# A nanobody on the helical face of a HEPN domain-containing protein

The target is a HEPN domain-containing protein, and the site is a helical surface with mixed chemistry. Greasy residues (I16, I114, L116, A117, A120) lie among acids (D6, E10, E110, D113, E118) and the base R121. A binder has to cover the greasy patches without stranding the charges between them. Every structure and outcome below is computed, not measured: a model judges predicted interfaces, and real binding is unknown.

Target sequence: MTKEADQLLEKAGRAIRAATALLADDDADFAASRAYYAMFYCVQALLIEKGLRFSKHSGAIGAFGAHFAKTGDLDPRYHRWLLDAFDKRQIGDYGIDAVLTQDEVREMIERADILLAETARYLTAPEGD

The starting binder is a nanobody, numbered sequentially along the chain shown rather than by an antibody scheme.

Starting binder: QVQLVEYGGGSVQAGGYLRLSCVASGSNFRYYFMGWYRQAPGKERELVASILLVGTAKYADSVKGRFTISRDNAKNTVYLQMNSLKPEDTAVYYCAASQRYGGDPDYWGQGTQVTVSS

Backbone model:
Amino acid sequence: MTKEADQLLEKAGRAIRAATALLADDDADFAASRAYYAMFYCVQALLIEKGLRFSKHSGAIGAFGAHFAKTGDLDPRYHRWLLDAFDKRQIGDYGIDAVLTQDEVREMIERADILLAETARYLTAPEGD
Amino acid sequence: QVQLVEYGGGSVQAGGYLRLSCVASGSNFRYYFMGWYRQAPGKERELVASILLVGTAKYADSVKGRFTISRDNAKNTVYLQMNSLKPEDTAVYYCAASQRYGGDPDYWGQGTQVTVSS
């Protein structure tokens, strides 16, 4: 794993801690945004290790799907989790009446923590793992 | 590879407290799912508490509200704070590390004895 990818995974961890604190303060919409960005930093770390960079989130999410989920290198459900988090982040960013529940955002945070762990395992696994 | 060593076991009276620590050596501790398990004589080893990478914790019903798991990635250490101890908590306590979510632990410590007398 390159230093840049490692720094992105550390940033993902900080985003998860921020999301957790925001949810504890009943800021579900802002917590959802931080949980999404944690997952997105994991995607960026994976793409950078393949020499890929994208200017738009949708391009990066699509590349994650094509290069990691469709291939089976990572569980395909992580792509669905990422898409779900992307949609919920938009609700949290633009919704006047927050429609995200505590339980929904708690699930987003847990999913982000899981994706971080699976990303780190993938990027640090020796050949033949 | 991860090597795990537990510390902090001992004997206390019921109602007392103990704090267990588990020090990990090896690479990438911060990326492992960590847990504490226990095994009383003649019983199966059971999950007591687990913690995800950043801080999402889960507890066995029997210890909820009394035990707290935490981790310090800078020190490669996971903790179990055990309050309001009961004789039923008497067991060998094991630290465990898992590489995969929902999988069986890949690495185990040698265990530390906790004895709670009435």

In the starting model, CDR2 covers the target's D113, with L52 also against I114, L53 against L116 and A117, and V54 against I16 and R17. Binder K58 forms a salt bridge with E110. In CDR1, R30 pairs with D6 and E10, Y31 touches A120 and hydrogen-bonds to D6, and F33 sits on A117. In CDR3, Y101 covers I114, while R100 lies close to the like-charged R121.

## CDR2 over D113

The first mutant carries L53A+V54Y. It outperforms the reference in silico and becomes the new reference. A53 gives up L53's contacts with the target's L116 and A117 but keeps its backbone hydrogen bond to D113. Y54 holds I16 and D113, and reaches G13 and L116. The larger aromatic surface at 54 may repay what the smaller residue at 53 gives away, though the two swaps are not separated. Y31 loses its hydrogen bond to D6.

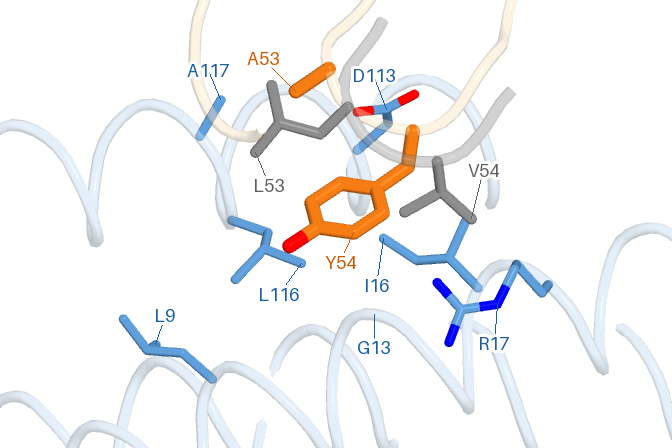
L53A and V54Y near target residues I16, D113, L116 and A117, with the old side chains gray, the new ones orange and the target's residues blue. Each close-up shows one of several predicted models, with close polar atoms joined by dashes; a bond that most other predictions lack is treated as absent in the text.

The next mutant pairs F33Y with L52M. It underperforms the reference in silico, so the reference stays. Y33 trades F33's contact with the target's A117 for a hydrogen bond to E118, and M52 still covers E110, D113 and I114. Elsewhere, binder R100 loses its contact with R121. The contacts at the swapped positions look serviceable, so they do not explain the decline.

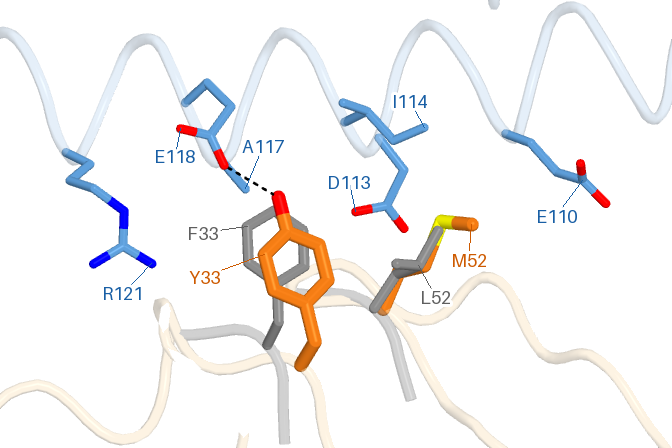
F33Y and L52M near target residues E110, D113, I114, A117 and E118.

A53Y+G55T comes next, and this mutant is expected to reduce affinity; the reference is kept. In the reference, A53 and G55 each make a backbone hydrogen bond to the target's D113. The model finds no dependable placement for the mutant, so its new contacts cannot be read. Added bulk at two positions so close to D113 may disturb that backbone pairing.

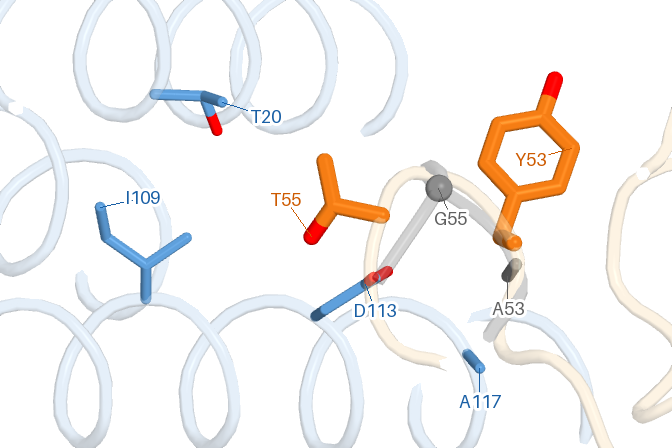
A53Y and G55T near target residues T20, I109, D113 and A117.

## CDR1's outer edge and Y101

The mutant with N28K+Y101R is predicted to bind far worse than the reference, which is retained. N28 has only a marginal contact with the target's T124. Y101 does more, covering R77, I114 and E118 and making a backbone hydrogen bond to E118. The mutant's pose is unreliable, but a positive charge at 101 would probably sit poorly beside R77 and the greasy I114.

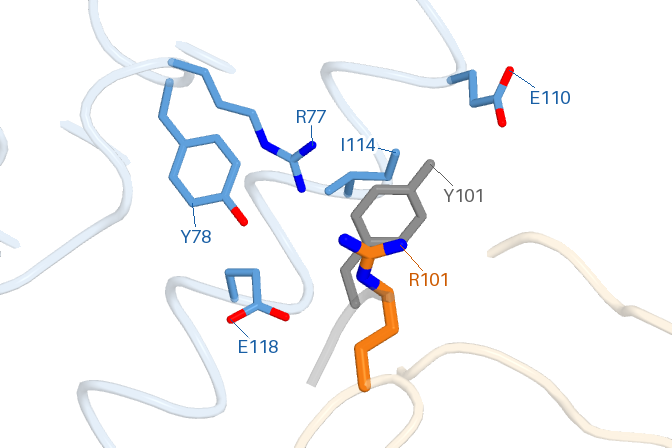
Y101R near target residues R77, Y78, E110, I114 and E118.

R30N+Y101R keeps the same CDR3 swap with a different partner. Again the computed binding falls far below the reference, which does not change. R30 now grazes the target's acidic D6 and E10, and asparagine removes its positive charge. No trustworthy pose emerges here either. The shared Y101R is a natural suspect in both mutants, but neither tests it alone.

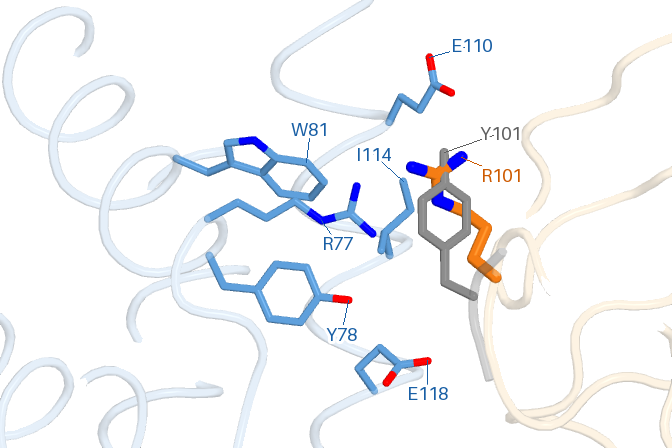
Y101R, laid onto the earlier design's pose, near target residues R77, W81, I114 and E118.

## Swaps spread across the loops

The mutant A53S+T56L+R100F underperforms the reference by a wide margin in silico, and is not carried forward. A53 contributes its backbone bond to the target's D113, T56 only skims E110 and D113, and R100 lies against the like-charged R121. Removing that charge clash might have been expected to help. With three swaps together and no settled pose, the contacts leave the large loss unexplained.

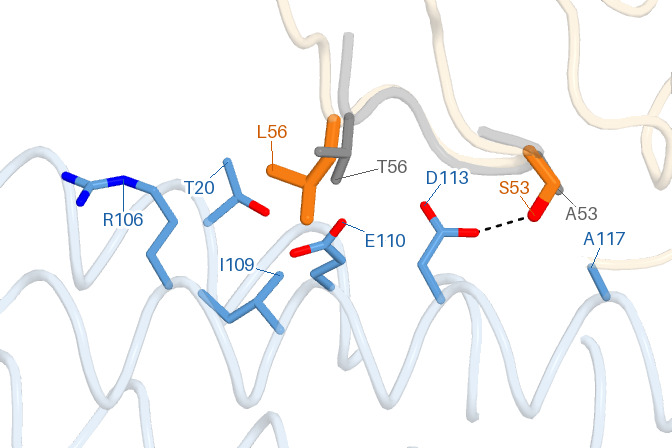
A53S and T56L near target residues R106, I109, E110 and D113.

In Y31F+L52T+Y101F, each loop region changes once. This mutant is expected to reduce affinity, and the reference holds. Y31 touches the target's A120, L52 covers E110, D113 and I114, and Y101 spans R77, I114 and E118. The predicted pose is too uncertain to show what replaces these contacts. One plausible cost is L52T, which puts a smaller, more polar side chain beside I114.

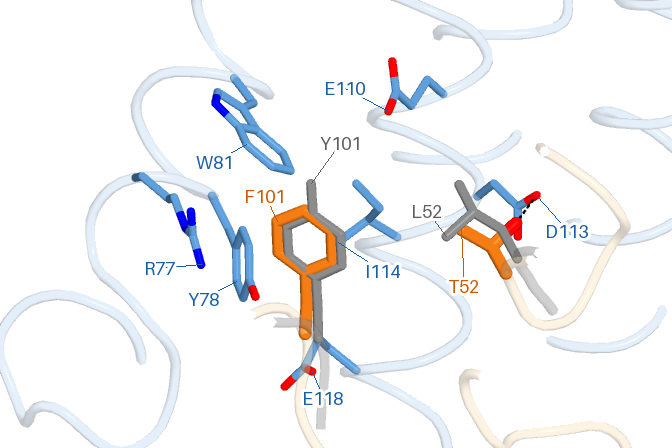
L52T and Y101F near target residues R77, W81, D113, I114 and E118.

F33M+G55L follows, and its modelled affinity is far below that of the reference, which remains in place. F33 rests on the target's A117, while G55 offers a backbone hydrogen bond to D113. Neither replacement can be placed with confidence. Leucine's bulk at 55 may interfere with the close approach to D113, but the loss of the aromatic ring at 33 could also contribute.

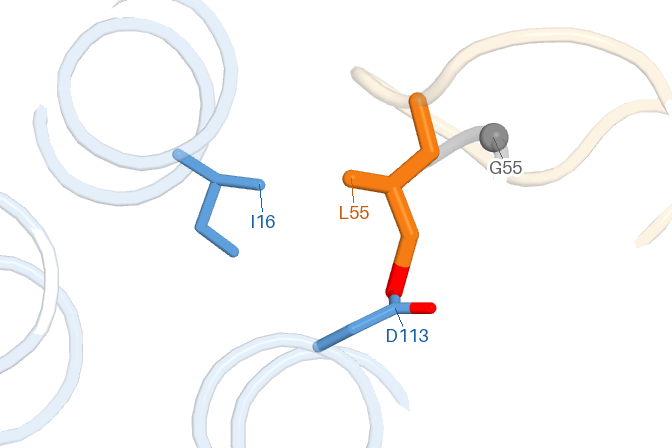
G55L near target residues I16 and D113.

With R30Y+Y101M, the mutant is again predicted to be much weaker than the reference, and is set aside. R30Y removes a positive charge near the target's D6 and E10, although R30 barely meets them. Y101M replaces an aromatic residue next to R77, I114 and E118. The model does not settle on a pose, and the old contacts alone do not account for so large a drop.

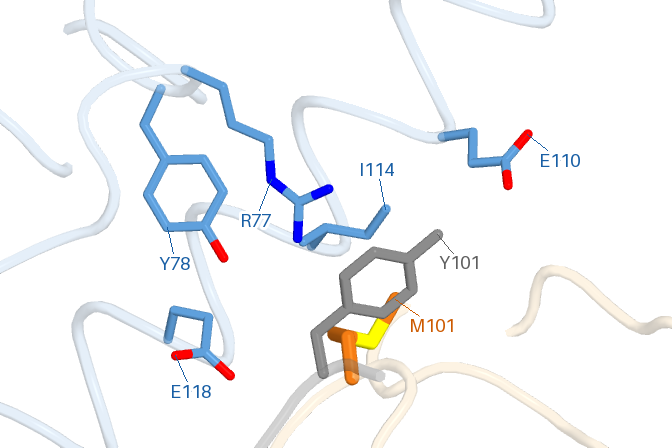
Y101M, laid onto the earlier design's pose, near target residues R77, Y78, I114 and E118.

## The centre: positions 33, 54 and 56

F33Y returns, this time with T56F. The mutant is expected to enhance affinity and becomes the reference. Y33 again hydrogen-bonds to the target's E118. F56 turns a glancing contact into broad packing on R106, I109, E110 and D113, and adds a backbone hydrogen bond to D113. The large aromatic surface is a likely contributor, though F33Y changes too. The gain comes despite R100 losing R121 and Y101 losing R77.

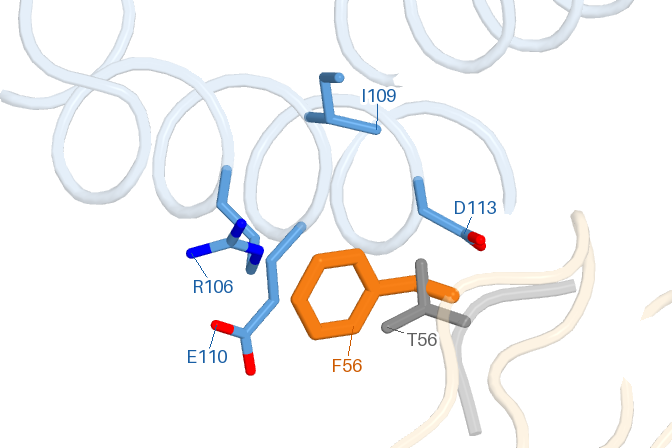
T56F near target residues R106, I109, E110 and D113.

Y54M+Y101I leaves the computed affinity about level with the reference, which is not replaced. M54 keeps its contacts with the target's G13, I16, D113 and L116, along with the backbone bond to D113, but loses A117. Y31 picks up A117 instead, and I101 still covers I114. Both new side chains are greasy enough to preserve most of the packing, which fits the even result.

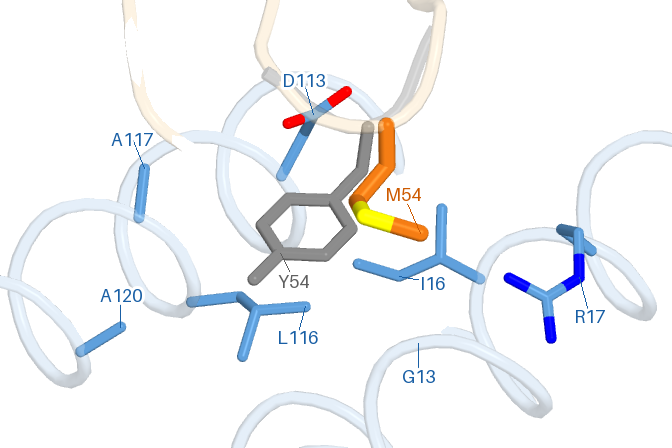
Y54M near target residues G13, I16, D113, L116 and A117.

## CDR1 and CDR3 around R121

The mutant Y31F+Q99P outperforms the reference in silico and takes its place. F31 keeps the contact with the target's A120, adds packing on R121, and makes a backbone hydrogen bond to R121. P99 makes another backbone bond to R121, where Q99 had only a faint contact. Since Y31's hydroxyl no longer had a bond to D6, losing it probably costs little. Y54 does let go of I16.

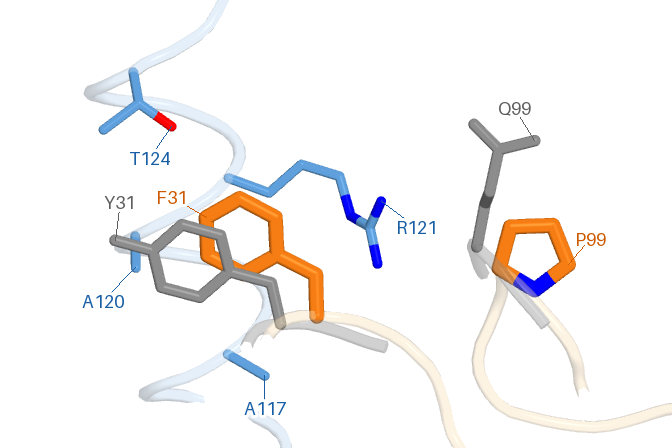
Y31F and Q99P near target residues A117, A120, R121 and T124.

F31L+A57T+D104P is also predicted to improve on its reference, and is carried forward. L31 retains the contacts with the target's A120 and R121, including the backbone bond. T57 gains a backbone hydrogen bond to R106, and Y54 recovers I16. Position 104 has no steady target contact before or after. The added bond at 57 may help, but the three swaps cannot be ranked against one another.

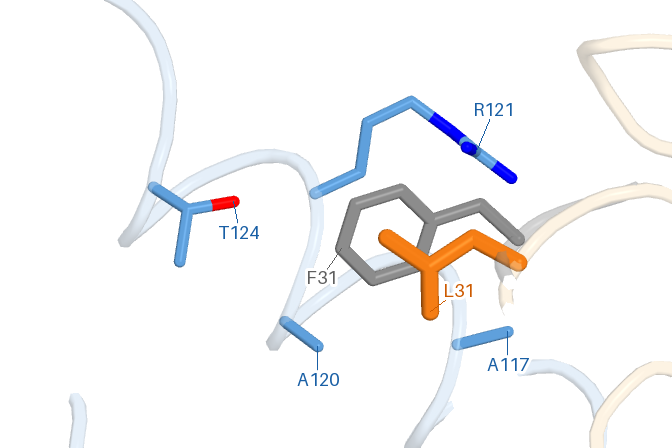
F31L near target residues A117, A120, R121 and T124.

## Return to positions 33 and 54

Y33S+Y54R is predicted to bind far worse, and the reference stands. Y33 had covered the target's A117 and hydrogen-bonded to E118; Y54 had packed on I16, D113, L116 and A117. The mutant's pose cannot be trusted. Still, a charged arginine is likely a poor match for the greasy I16, L116 and A117, and serine offers far less surface than tyrosine.

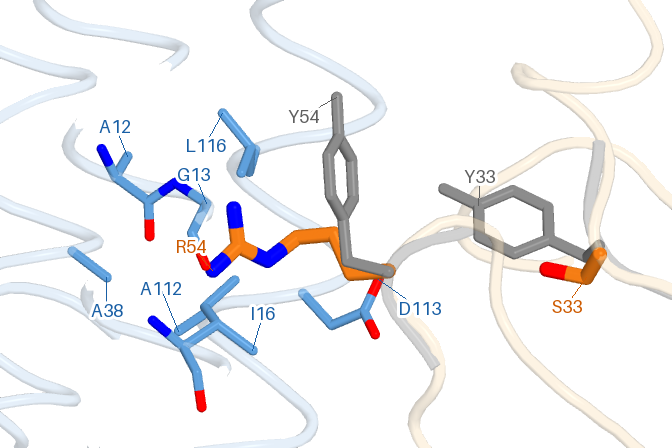
Y33S and Y54R, laid onto the earlier design's pose, near target residues I16, D113 and L116.

Y33L+Y54I+Y101D gives another mutant with a large expected loss of affinity, and the reference is unchanged. Y33L removes the group that hydrogen-bonds to the target's E118, Y54I gives up an aromatic ring, and Y101D puts a negative charge where Y101 had covered W81 and I114. That charge beside greasy residues is one plausible problem, but no reliable pose separates the three.

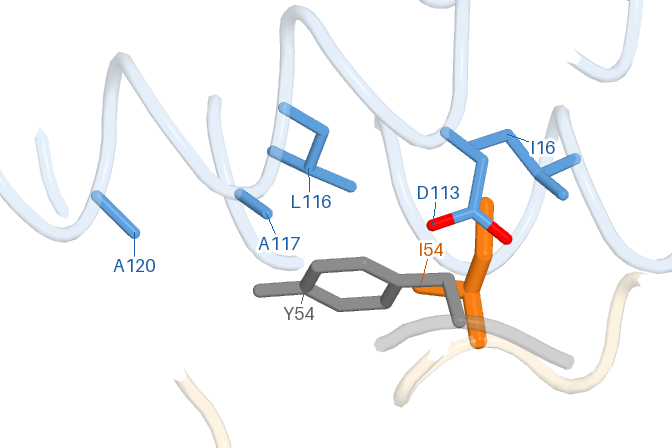
Y54I, laid onto the earlier design's pose, near target residues I16, D113, L116 and A117.

## What this target wants from a binder

The best design is the F31L+A57T+D104P mutant, with the earlier gains it inherits. It is predicted to bind far better than the starting nanobody.

Final binder: QVQLVEYGGGSVQAGGYLRLSCVASGSNFRLYYMGWYRQAPGKERELVASILAYGFTKYADSVKGRFTISRDNAKNTVYLQMNSLKPEDTAVYYCAASPRYGGPPDYWGQGTQVTVSS

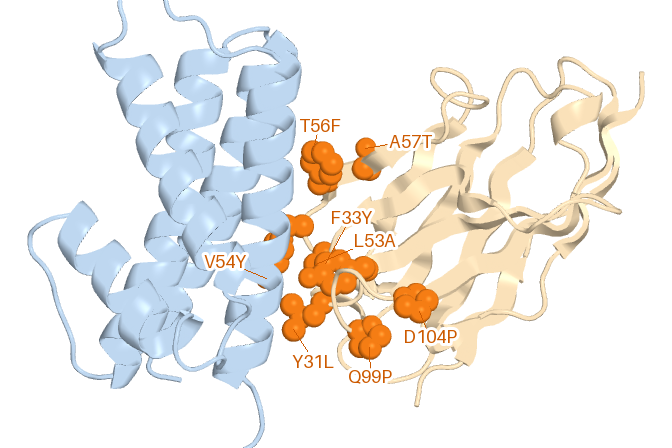
The whole final complex, with the target pale blue, the binder pale orange and the side chains that differ from the start shown as orange spheres.

The predictions favor a CDR2 that lies closely over the target's D113, where A53, Y54, G55 and F56 all contribute backbone hydrogen bonds. They favor small alanine at 53 and glycine at 55; the bulkier swaps there all lose, though always in company. Position 54 suits a large, uncharged side chain: tyrosine serves well and methionine roughly holds level, while arginine and isoleucine appear only in much weaker mutants. Phenylalanine at 56 covers R106 and I109, and leucine at 52 suits I114. K58 keeps its salt bridge with E110 and was never varied.

At 33, tyrosine is favored for meeting both A117 and E118, although it also appears in one losing pair. At 31, phenylalanine or leucine can cover A120 and R121, and proline at 99 adds a backbone bond to R121. Position 101 faces W81 and I114, where tyrosine is the safest choice and isoleucine seems tolerated. Charge there is best avoided, since arginine and aspartate occur only in far weaker mutants, always alongside other swaps.